Changing a nanobody against an SDR family oxidoreductase

The target was an SDR family NAD(P)-dependent oxidoreductase from Alphaproteobacteria: MRGTHPLHYAALSARVGSISDNQLGGWYAYRASKAALNQLMRTLSIELARANPAACVASLHPGTVDTNLSRPFQANVPEQKLFSASYSASCLWQVLDGLDAQMTGGFFAYDGSPIPF

The starting binder was this nanobody: QVQLAESGGGLVQPGGSLRLSCSASGGSRIFHIMGWYRQAPGKQRELVASIRGFVYGTTNYADSVKGRFTISRDNVEKRVYLEMNNLKPEDTAVYYCNAEFAYREYWGQGTQVTVSS

Predicted structure:
């Protein structure tokens, strides 16, 4: 895995942006905005691979993190799964460290699991 | 490259106990699934126990081992364990560590467990 130094480009998405994984409905604007972000990151990955084949572009779901931005969407989160920002950041760094250029354009959760689009 | 290494196998009398350990080295050591499979001579490899997730990990056990085996993971040391109690001759097999990250699956080389008087 070490022989190149991959460049990582990541954006904070959310599981709610998965069309395939949507069972609950609701949150129209939130779901749509994250689905659009996933598409933008996918498009970037394709174009960037032409210029830099070592690059890895990923959309990342950070879990449900206790911040002002996420508070309107916390109502359906089990109490044990609400993360601190520092815990989520630590997980996301480990995920990024494990991703390589073959995984570019993907959508992953904080635990490294792939999320379907 | 990720490598998984098992330890703790051996020969034990019926009713005895063993603790298997699996450690990961190389690459990313963050895995959304870790588990144990076993394969007895002439039989197909079967799931023994798995743990999915980090914070609120969900465990799954084969019916034949429920109540006797316990899977656990150490997220700091990046290890997974299988505590095997009340061992029976039918538990004799090669036990394999398994882990998943993103779209990739990893296997250890196996450790022999033999339950015989």
């Amino acid at each position: 895995m070490r022989g190149t130094h991959p460049l990582h480009y990541a954006a904070l998405s959310a599981r709610v942006g998965s069309i395939s994984d949507n069972q609950l409905g609701g949150w129209y604007a939130y779901r749509a905005s994250k689905a659009a972000l996933n598409q933008l990151m996918r498009t970037l990955s394709i174009e960037l691979a032409r210029a830099n084949p070592a690059a890895c572009v990923a959309s990342l779901h950070p879990g449900t993190v206790d911040t002002n931005l996420s508070r309107p969407f916390q109502a359906n989160v089990p109490e044990q799964k609400l993360f601190s920002a520092s815990y989520s950041a630590s997980c996301l760094w480990q995920v990024l460290d494990g991703l390589d250029a073959q995984m570019t354009g993907g959508f992953f959760a904080y635990d490294g699991s792939p999320i379907p689009f | 490259q990720v490598q998984l290494a098992e330890s703790g196998g051996g020969l034990v009398q019926p009713g005895g106990s063993l603790r298997l350990s699996c450690s990961a080295s190389g690459g990313s050591r963050i895995f959304h699934i870790m588990g144990w499979y076993r394969q007895a001579p002439g039989k197909q490899r079967e799931l023994v126990a798995s743990i999915r997730g980090f914070v609120y990990g969900t465990t799954n056990y084969a019916d034949s081992v429920k109540g006797r085996f316990t899977i656990s993971r150490d997220n700091v040391e990046k290890r997974v364990y299988l505590e095997m109690n009340n061992l029976k001759p039918e538990d004799t097999a090669v036990y394999y560590c398994n882990a998943e990250f993103a779209y990739r699956e990893y296997w250890g080389q196996g450790t022999q467990v033999t339950v015989s008087s």

Every structure and outcome here came from a computer prediction, and nothing was measured at the bench. Residues are numbered sequentially along each chain, not by an antibody scheme.

Let's look at the site. The target offered a helical stretch carrying Y87, C91, Q94, V95 and G98, a loop from L99 to M103, a strand bearing F108, and another loop from Y110 to P114. The nanobody met it with all three binding loops, CDR1 to CDR3, and with framework K78. Every change was made to the binder.

1. We begin with F101→I, in CDR3. The phenylalanine lay against target V95, G98, L99, M103 and G112. This mutant was expected to be a far weaker binder than the starting design. It could not be placed reliably, but a shorter, branched side chain probably could not cover that nonpolar patch as the flat ring had.

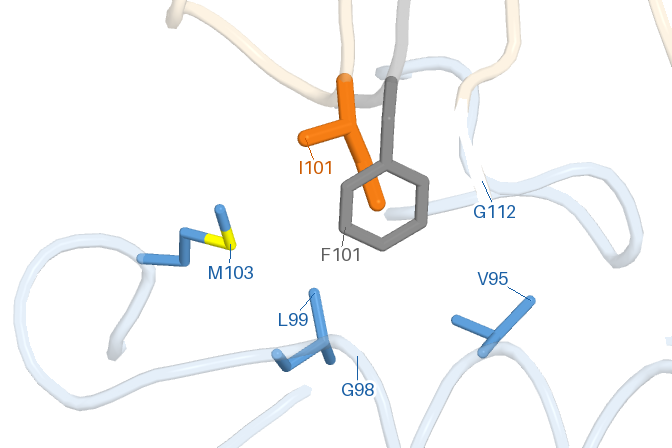
F101→I is shown with the old side chain gray, the new one orange, and target V95, G98, L99, M103 and G112 blue. In every panel, a dashed line is a polar contact in that particular model; the text counts only contacts that most of the models share.

2. Next came H32→Y in CDR1, with V55→K and Y56→L in CDR2. The histidine lay along target D111 to P114, sharing a backbone hydrogen bond with D111, while the valine touched target F83 and the tyrosine target K81. The prediction was a stronger binder, and this became the best design so far, with all three changes carried forward. In a shifted pose, binder Y32 met target C91, Y110 and D111, K55 met target Y87, and L56 had no steady partner. Binder R52 gained a salt bridge to target D111 and F54 a backbone hydrogen bond to target Y87, though K78 lost its bond to target Q94. The new seating may have helped, but no single change could take the credit.

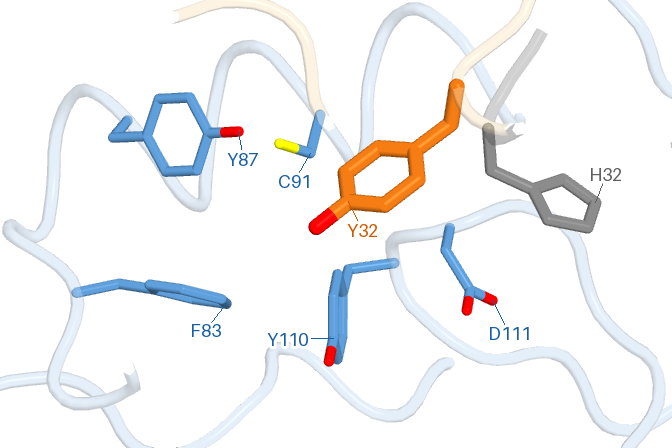
H32→Y is shown near target C91, Y110 and D111, with the old binder laid onto the new pose.

3. Now consider A102→L. This CDR3 alanine rested on target M103 and F108, its backbone hydrogen-bonded to that of target G112. Compared with the best design so far, a much weaker binder was expected. No trustworthy pose emerged; leucine was probably too big for a spot where the backbones came so close.

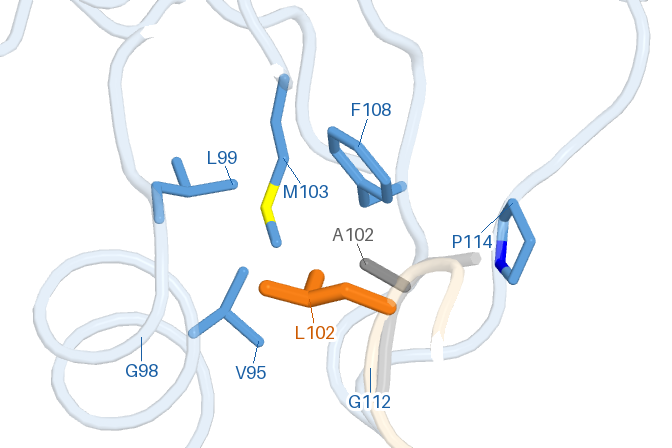
A102→L appears beside target M103, F108 and G112.

4. This mutant combined F54→M, A102→Y and R104→K. The phenylalanine touched target Y87, C91 and Q94, and the alanine target M103, F108 and G112. The arginine made a salt bridge to target D100, hydrogen-bonded to Q102 and leaned on M103. Predicted binding was far weaker. With no dependable pose, crowding by the tyrosine was a reasonable guess, though any of the changes could have contributed.

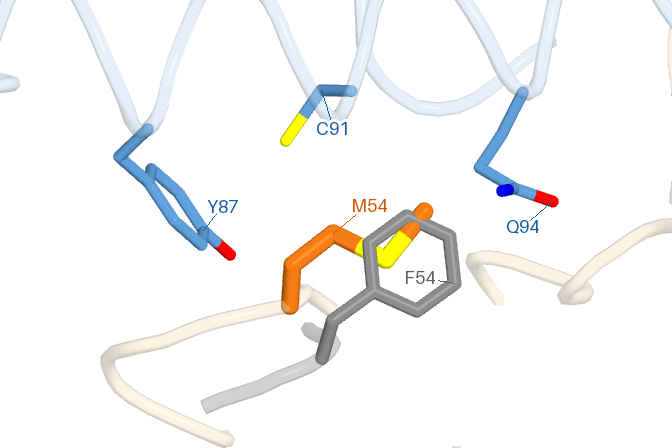
F54→M is laid onto the earlier pose, near target Y87, C91 and Q94.

5. What about K55→R, where the lysine lay against target Y87? The mutant was expected to bind about equally well, and lysine stayed. Arginine met the same ring, suggesting that either long, positive side chain could serve.

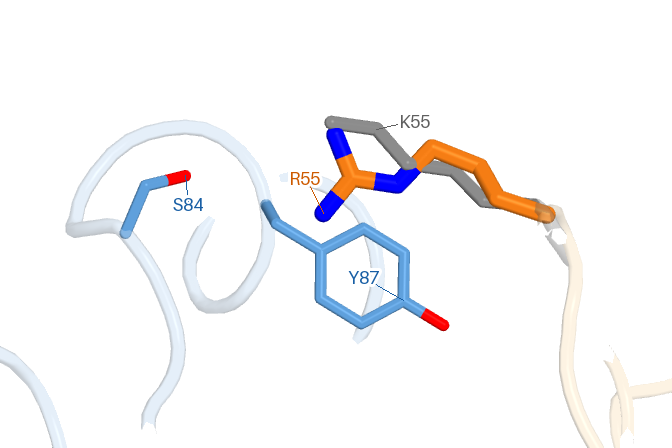
K55→R is drawn with target S84 and Y87.

6. A102→V added two methyl groups to the alanine facing target M103, F108 and G112. The model pointed to a weaker binder. Valine kept the packing and the backbone hydrogen bond, so the contacts alone did not explain the loss. Its branch may have strained a close fit.

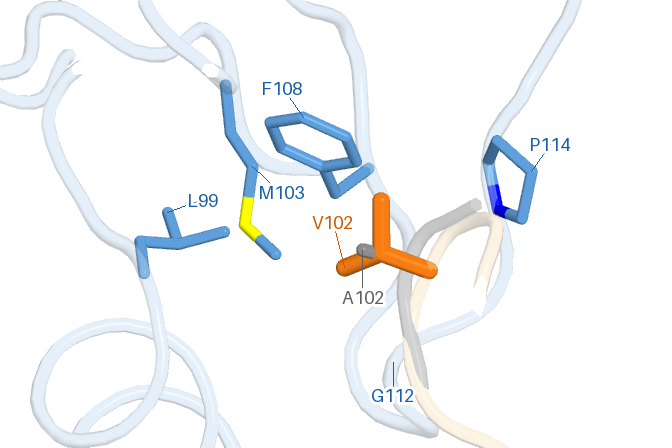
A102→V is shown with target M103, F108 and G112.

7. Here we have Y32→F, F101→N and A102→L. The tyrosine touched target C91, Y110 and D111, while the CDR3 pair covered the patch around target V95, M103 and F108. This was expected to be a much weaker binder, and its placement was uncertain. The leucine alone had already done comparable harm, and a polar asparagine on that patch probably did not help.

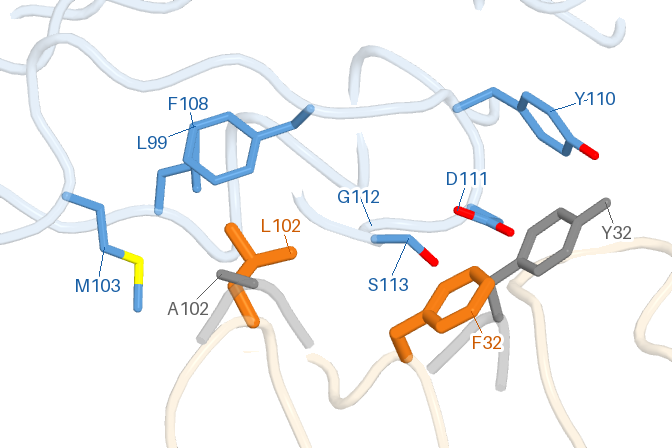
A102→L and Y32→F appear with target M103, F108, Y110 and D111.

8. A102→F put an aromatic ring where the alanine's methyl met target M103 and F108. Binding was predicted to weaken sharply, and no convincing complex formed. A ring might seem a natural partner for those neighbours, but there was apparently no room.

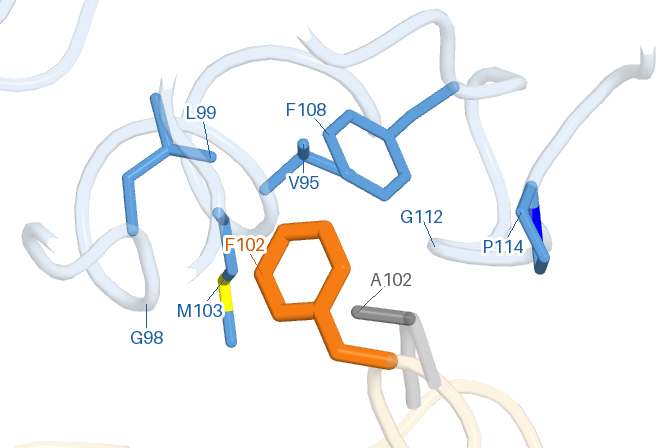
A102→F is drawn among target L99, M103, F108 and P114.

9. Then came Y32→I, F54→I and K55→I. Between them, the old residues touched target Y87, C91, Q94, Y110 and D111. The expectation was a far weaker binder. There was no reliable pose to inspect, but compact isoleucines may have lacked the reach of two rings and a lysine.

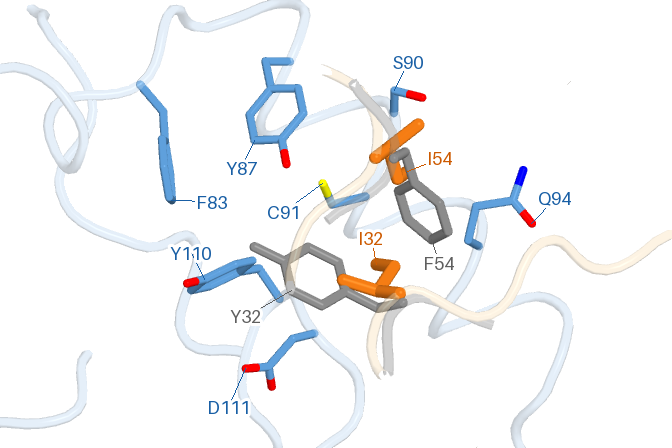
Y32→I and F54→I are shown near target Y87, C91, Q94 and D111.

10. In CDR1, I30→W replaced an isoleucine that touched target Q94. The mutant was expected to bind much more weakly. Tryptophan kept that contact and also reached target D111, hydrogen-bonding to its backbone. But notice the neighbours: binder Y32 left target C91 and Y110 for G112, and binder I33 lost target D111. The bulky ring may have fitted awkwardly, though these contacts did not settle the cause.

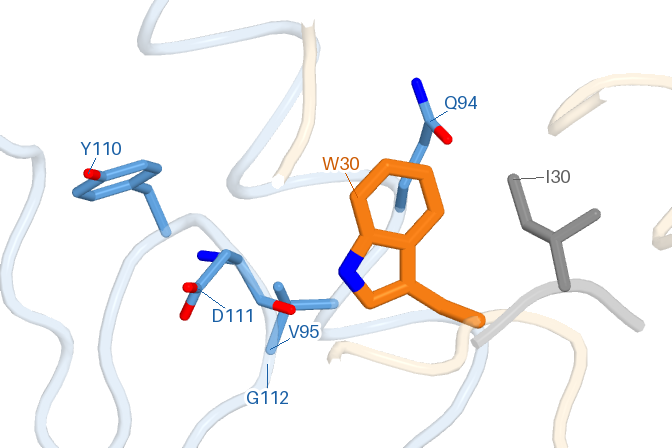
I30→W appears near target Q94 and D111, with the old binder laid onto the new pose.

11. F101→Y added a hydroxyl to the ring lying on target V95, G98, L99, M103 and G112. A far weaker binder was predicted, with no credible placement. That snug, nonpolar site probably offered the hydroxyl neither space nor a good hydrogen-bonding partner.

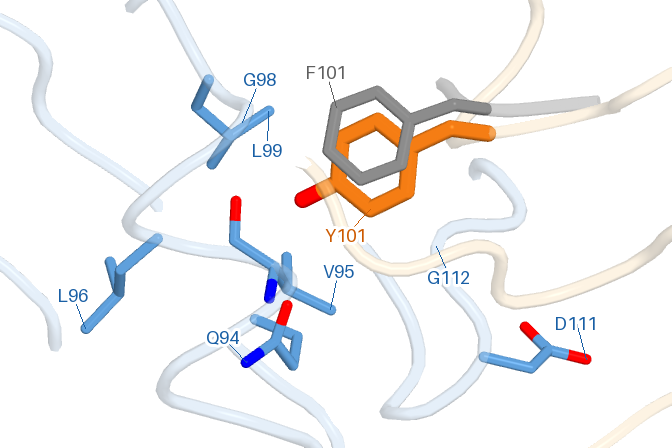
F101→Y is laid onto the earlier pose, beside target V95, G98 and L99.

12. Take Y32→F, K55→R and R104→Q together. The tyrosine touched target C91, Y110 and D111, the lysine target Y87, and the arginine target D100, Q102 and M103. This mutant was expected to be a much weaker binder. Binder positions 32 and 55 kept their partners, but Q104 only grazed target M103. The lost salt bridge and hydrogen bond were the likeliest cause, although R104→Q was never tested alone.

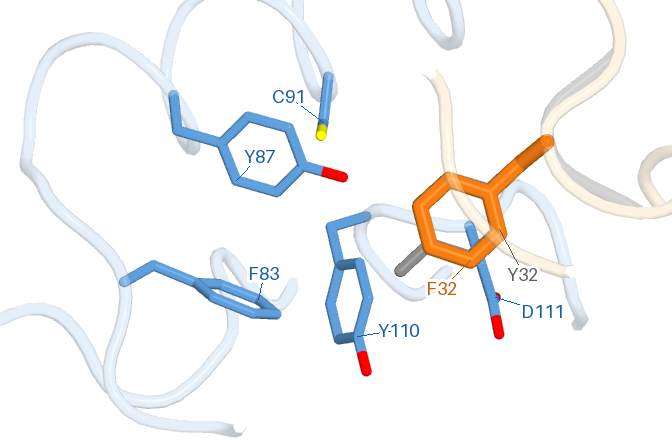
Y32→F is shown beside target C91, Y110 and D111.

13. Another mutant carried G53→L, F54→G and Y103→F. The glycine brushed target Y87, the phenylalanine met target Y87, C91 and Q94, and the tyrosine lay on target F108 and P114. Predicted binding weakened. The pose moved, binder L53 reached target D111, G54 had no lasting contact, and F103 kept the tyrosine's partners. Losing the CDR2 ring or reshaping that loop may have been responsible.

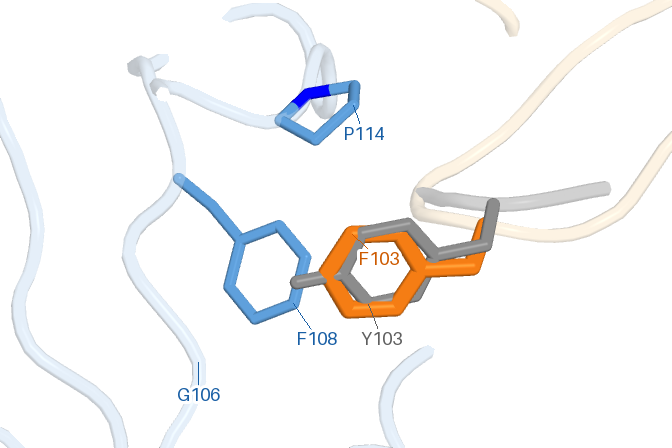
Y103→F is drawn with target G106, F108 and P114.

14. We turn to Y32→F, R52→I and F101→S. The tyrosine touched target C91, Y110 and D111, the arginine paired with D111's charge, and the phenylalanine covered the patch around target V95. A far weaker binder was expected, and the pose was unresolved. Removing the ring at binder position 101 was a plausible cause, but isoleucine could not have kept the salt bridge either.

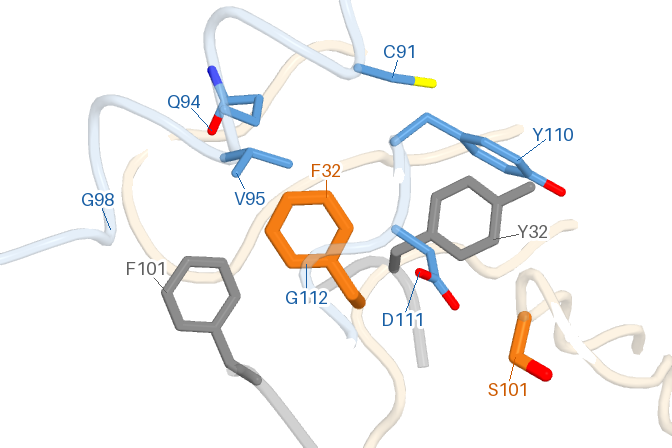
Y32→F and F101→S appear with target C91, V95, G98 and D111.

15. F54→Y, K55→L and A102→G altered CDR2 residues touching target Y87, C91 and Q94, and the alanine on target M103 and F108. The result was expected to be a weaker binder. Binder Y54 lacked the backbone bond to target Y87, and L55 made no steady contact. G102 kept its backbone bond to target G112 but lost the methyl's packing. Any of these losses could have mattered.

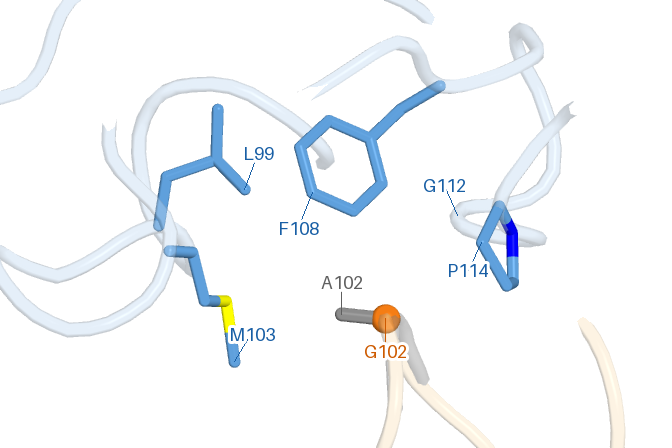
A102→G is shown near target M103, F108 and G112.

16. E100→K reversed the charge of a CDR3 residue with no steady target contact. The mutant was expected to be a stronger binder and became the best design so far. Lysine found no steady partner either, but the pose shifted, moving binder Y32 from target C91 and Y110 onto G112, S113 and P114. Direct contacts did not explain the gain. Perhaps a positive charge better suited a site containing the acidic target residues D100 and D111.

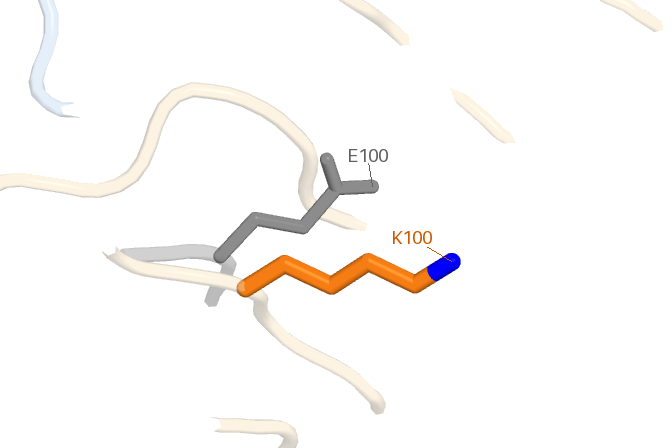
E100→K is shown with no target residue close enough to draw.

17. Back in CDR2, F54→L replaced a ring that by now rested on target D111. Predicted binding strengthened, and the change joined the best design so far. Leucine touched both target Y110 and D111, while binder I30 gained target C91. The smaller nonpolar side chain probably let the binder settle more snugly in this pose.

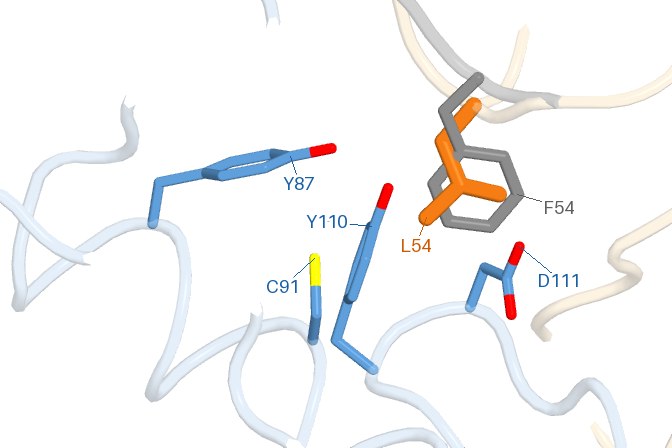
F54→L appears with target Y87, C91, Y110 and D111.

18. L56→F enlarged a CDR2 leucine that had come to touch target Q80. Expected binding was essentially unchanged, so leucine remained. The ring met the same residue, and its extra surface apparently added little.

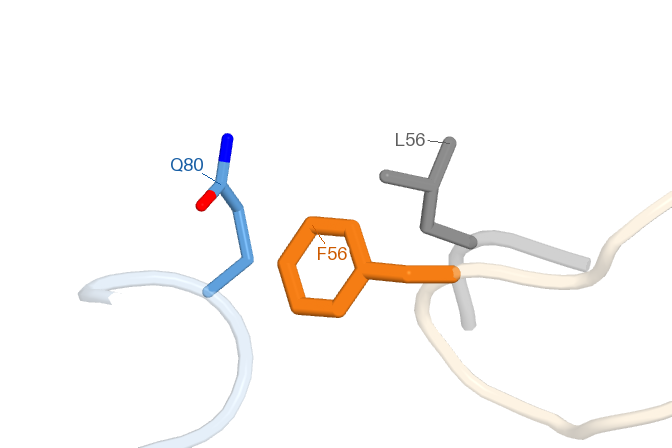
L56→F is drawn beside target Q80.

That brings us to the best design overall, which carried H32→Y, F54→L, V55→K, Y56→L and E100→K. It was expected to be a far stronger binder than the start, and its interface was predicted with confidence.

Its sequence was: QVQLAESGGGLVQPGGSLRLSCSASGGSRIFYIMGWYRQAPGKQRELVASIRGLKLGTTNYADSVKGRFTISRDNVEKRVYLEMNNLKPEDTAVYYCNAKFAYREYWGQGTQVTVSS

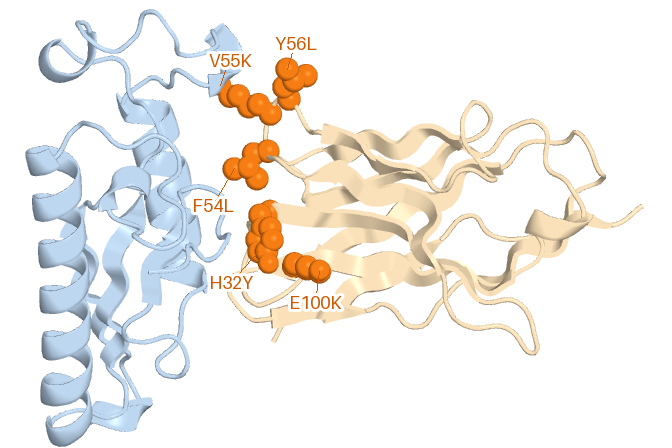
The whole complex is shown with the target pale blue, the binder pale orange, and side chains that differ from the start as orange spheres.

So what did this target want? The predictions favored a closely fitted CDR3: phenylalanine at binder position 101 on the nonpolar patch around target V95, L99 and M103, and alanine at 102, small enough to sit beside the backbone bond to target G112. The best design also kept an aromatic ring at 103 over target F108 and P114, and arginine at 104 against target D100, though neither position was changed alone.

Around that core, the predictions favored lysine over glutamate at binder position 100 and, in that setting, leucine at 54 against target Y110 and D111. Binder I30 lay on the helix and Y32 along the target loop from D111 to P114. There was some freedom at binder position 55, for lysine or arginine, and at 56, for leucine or phenylalanine. The predictions argued against replacing F101, enlarging A102, putting tryptophan at 30 and, less certainly, giving up the salt bridge made by R104.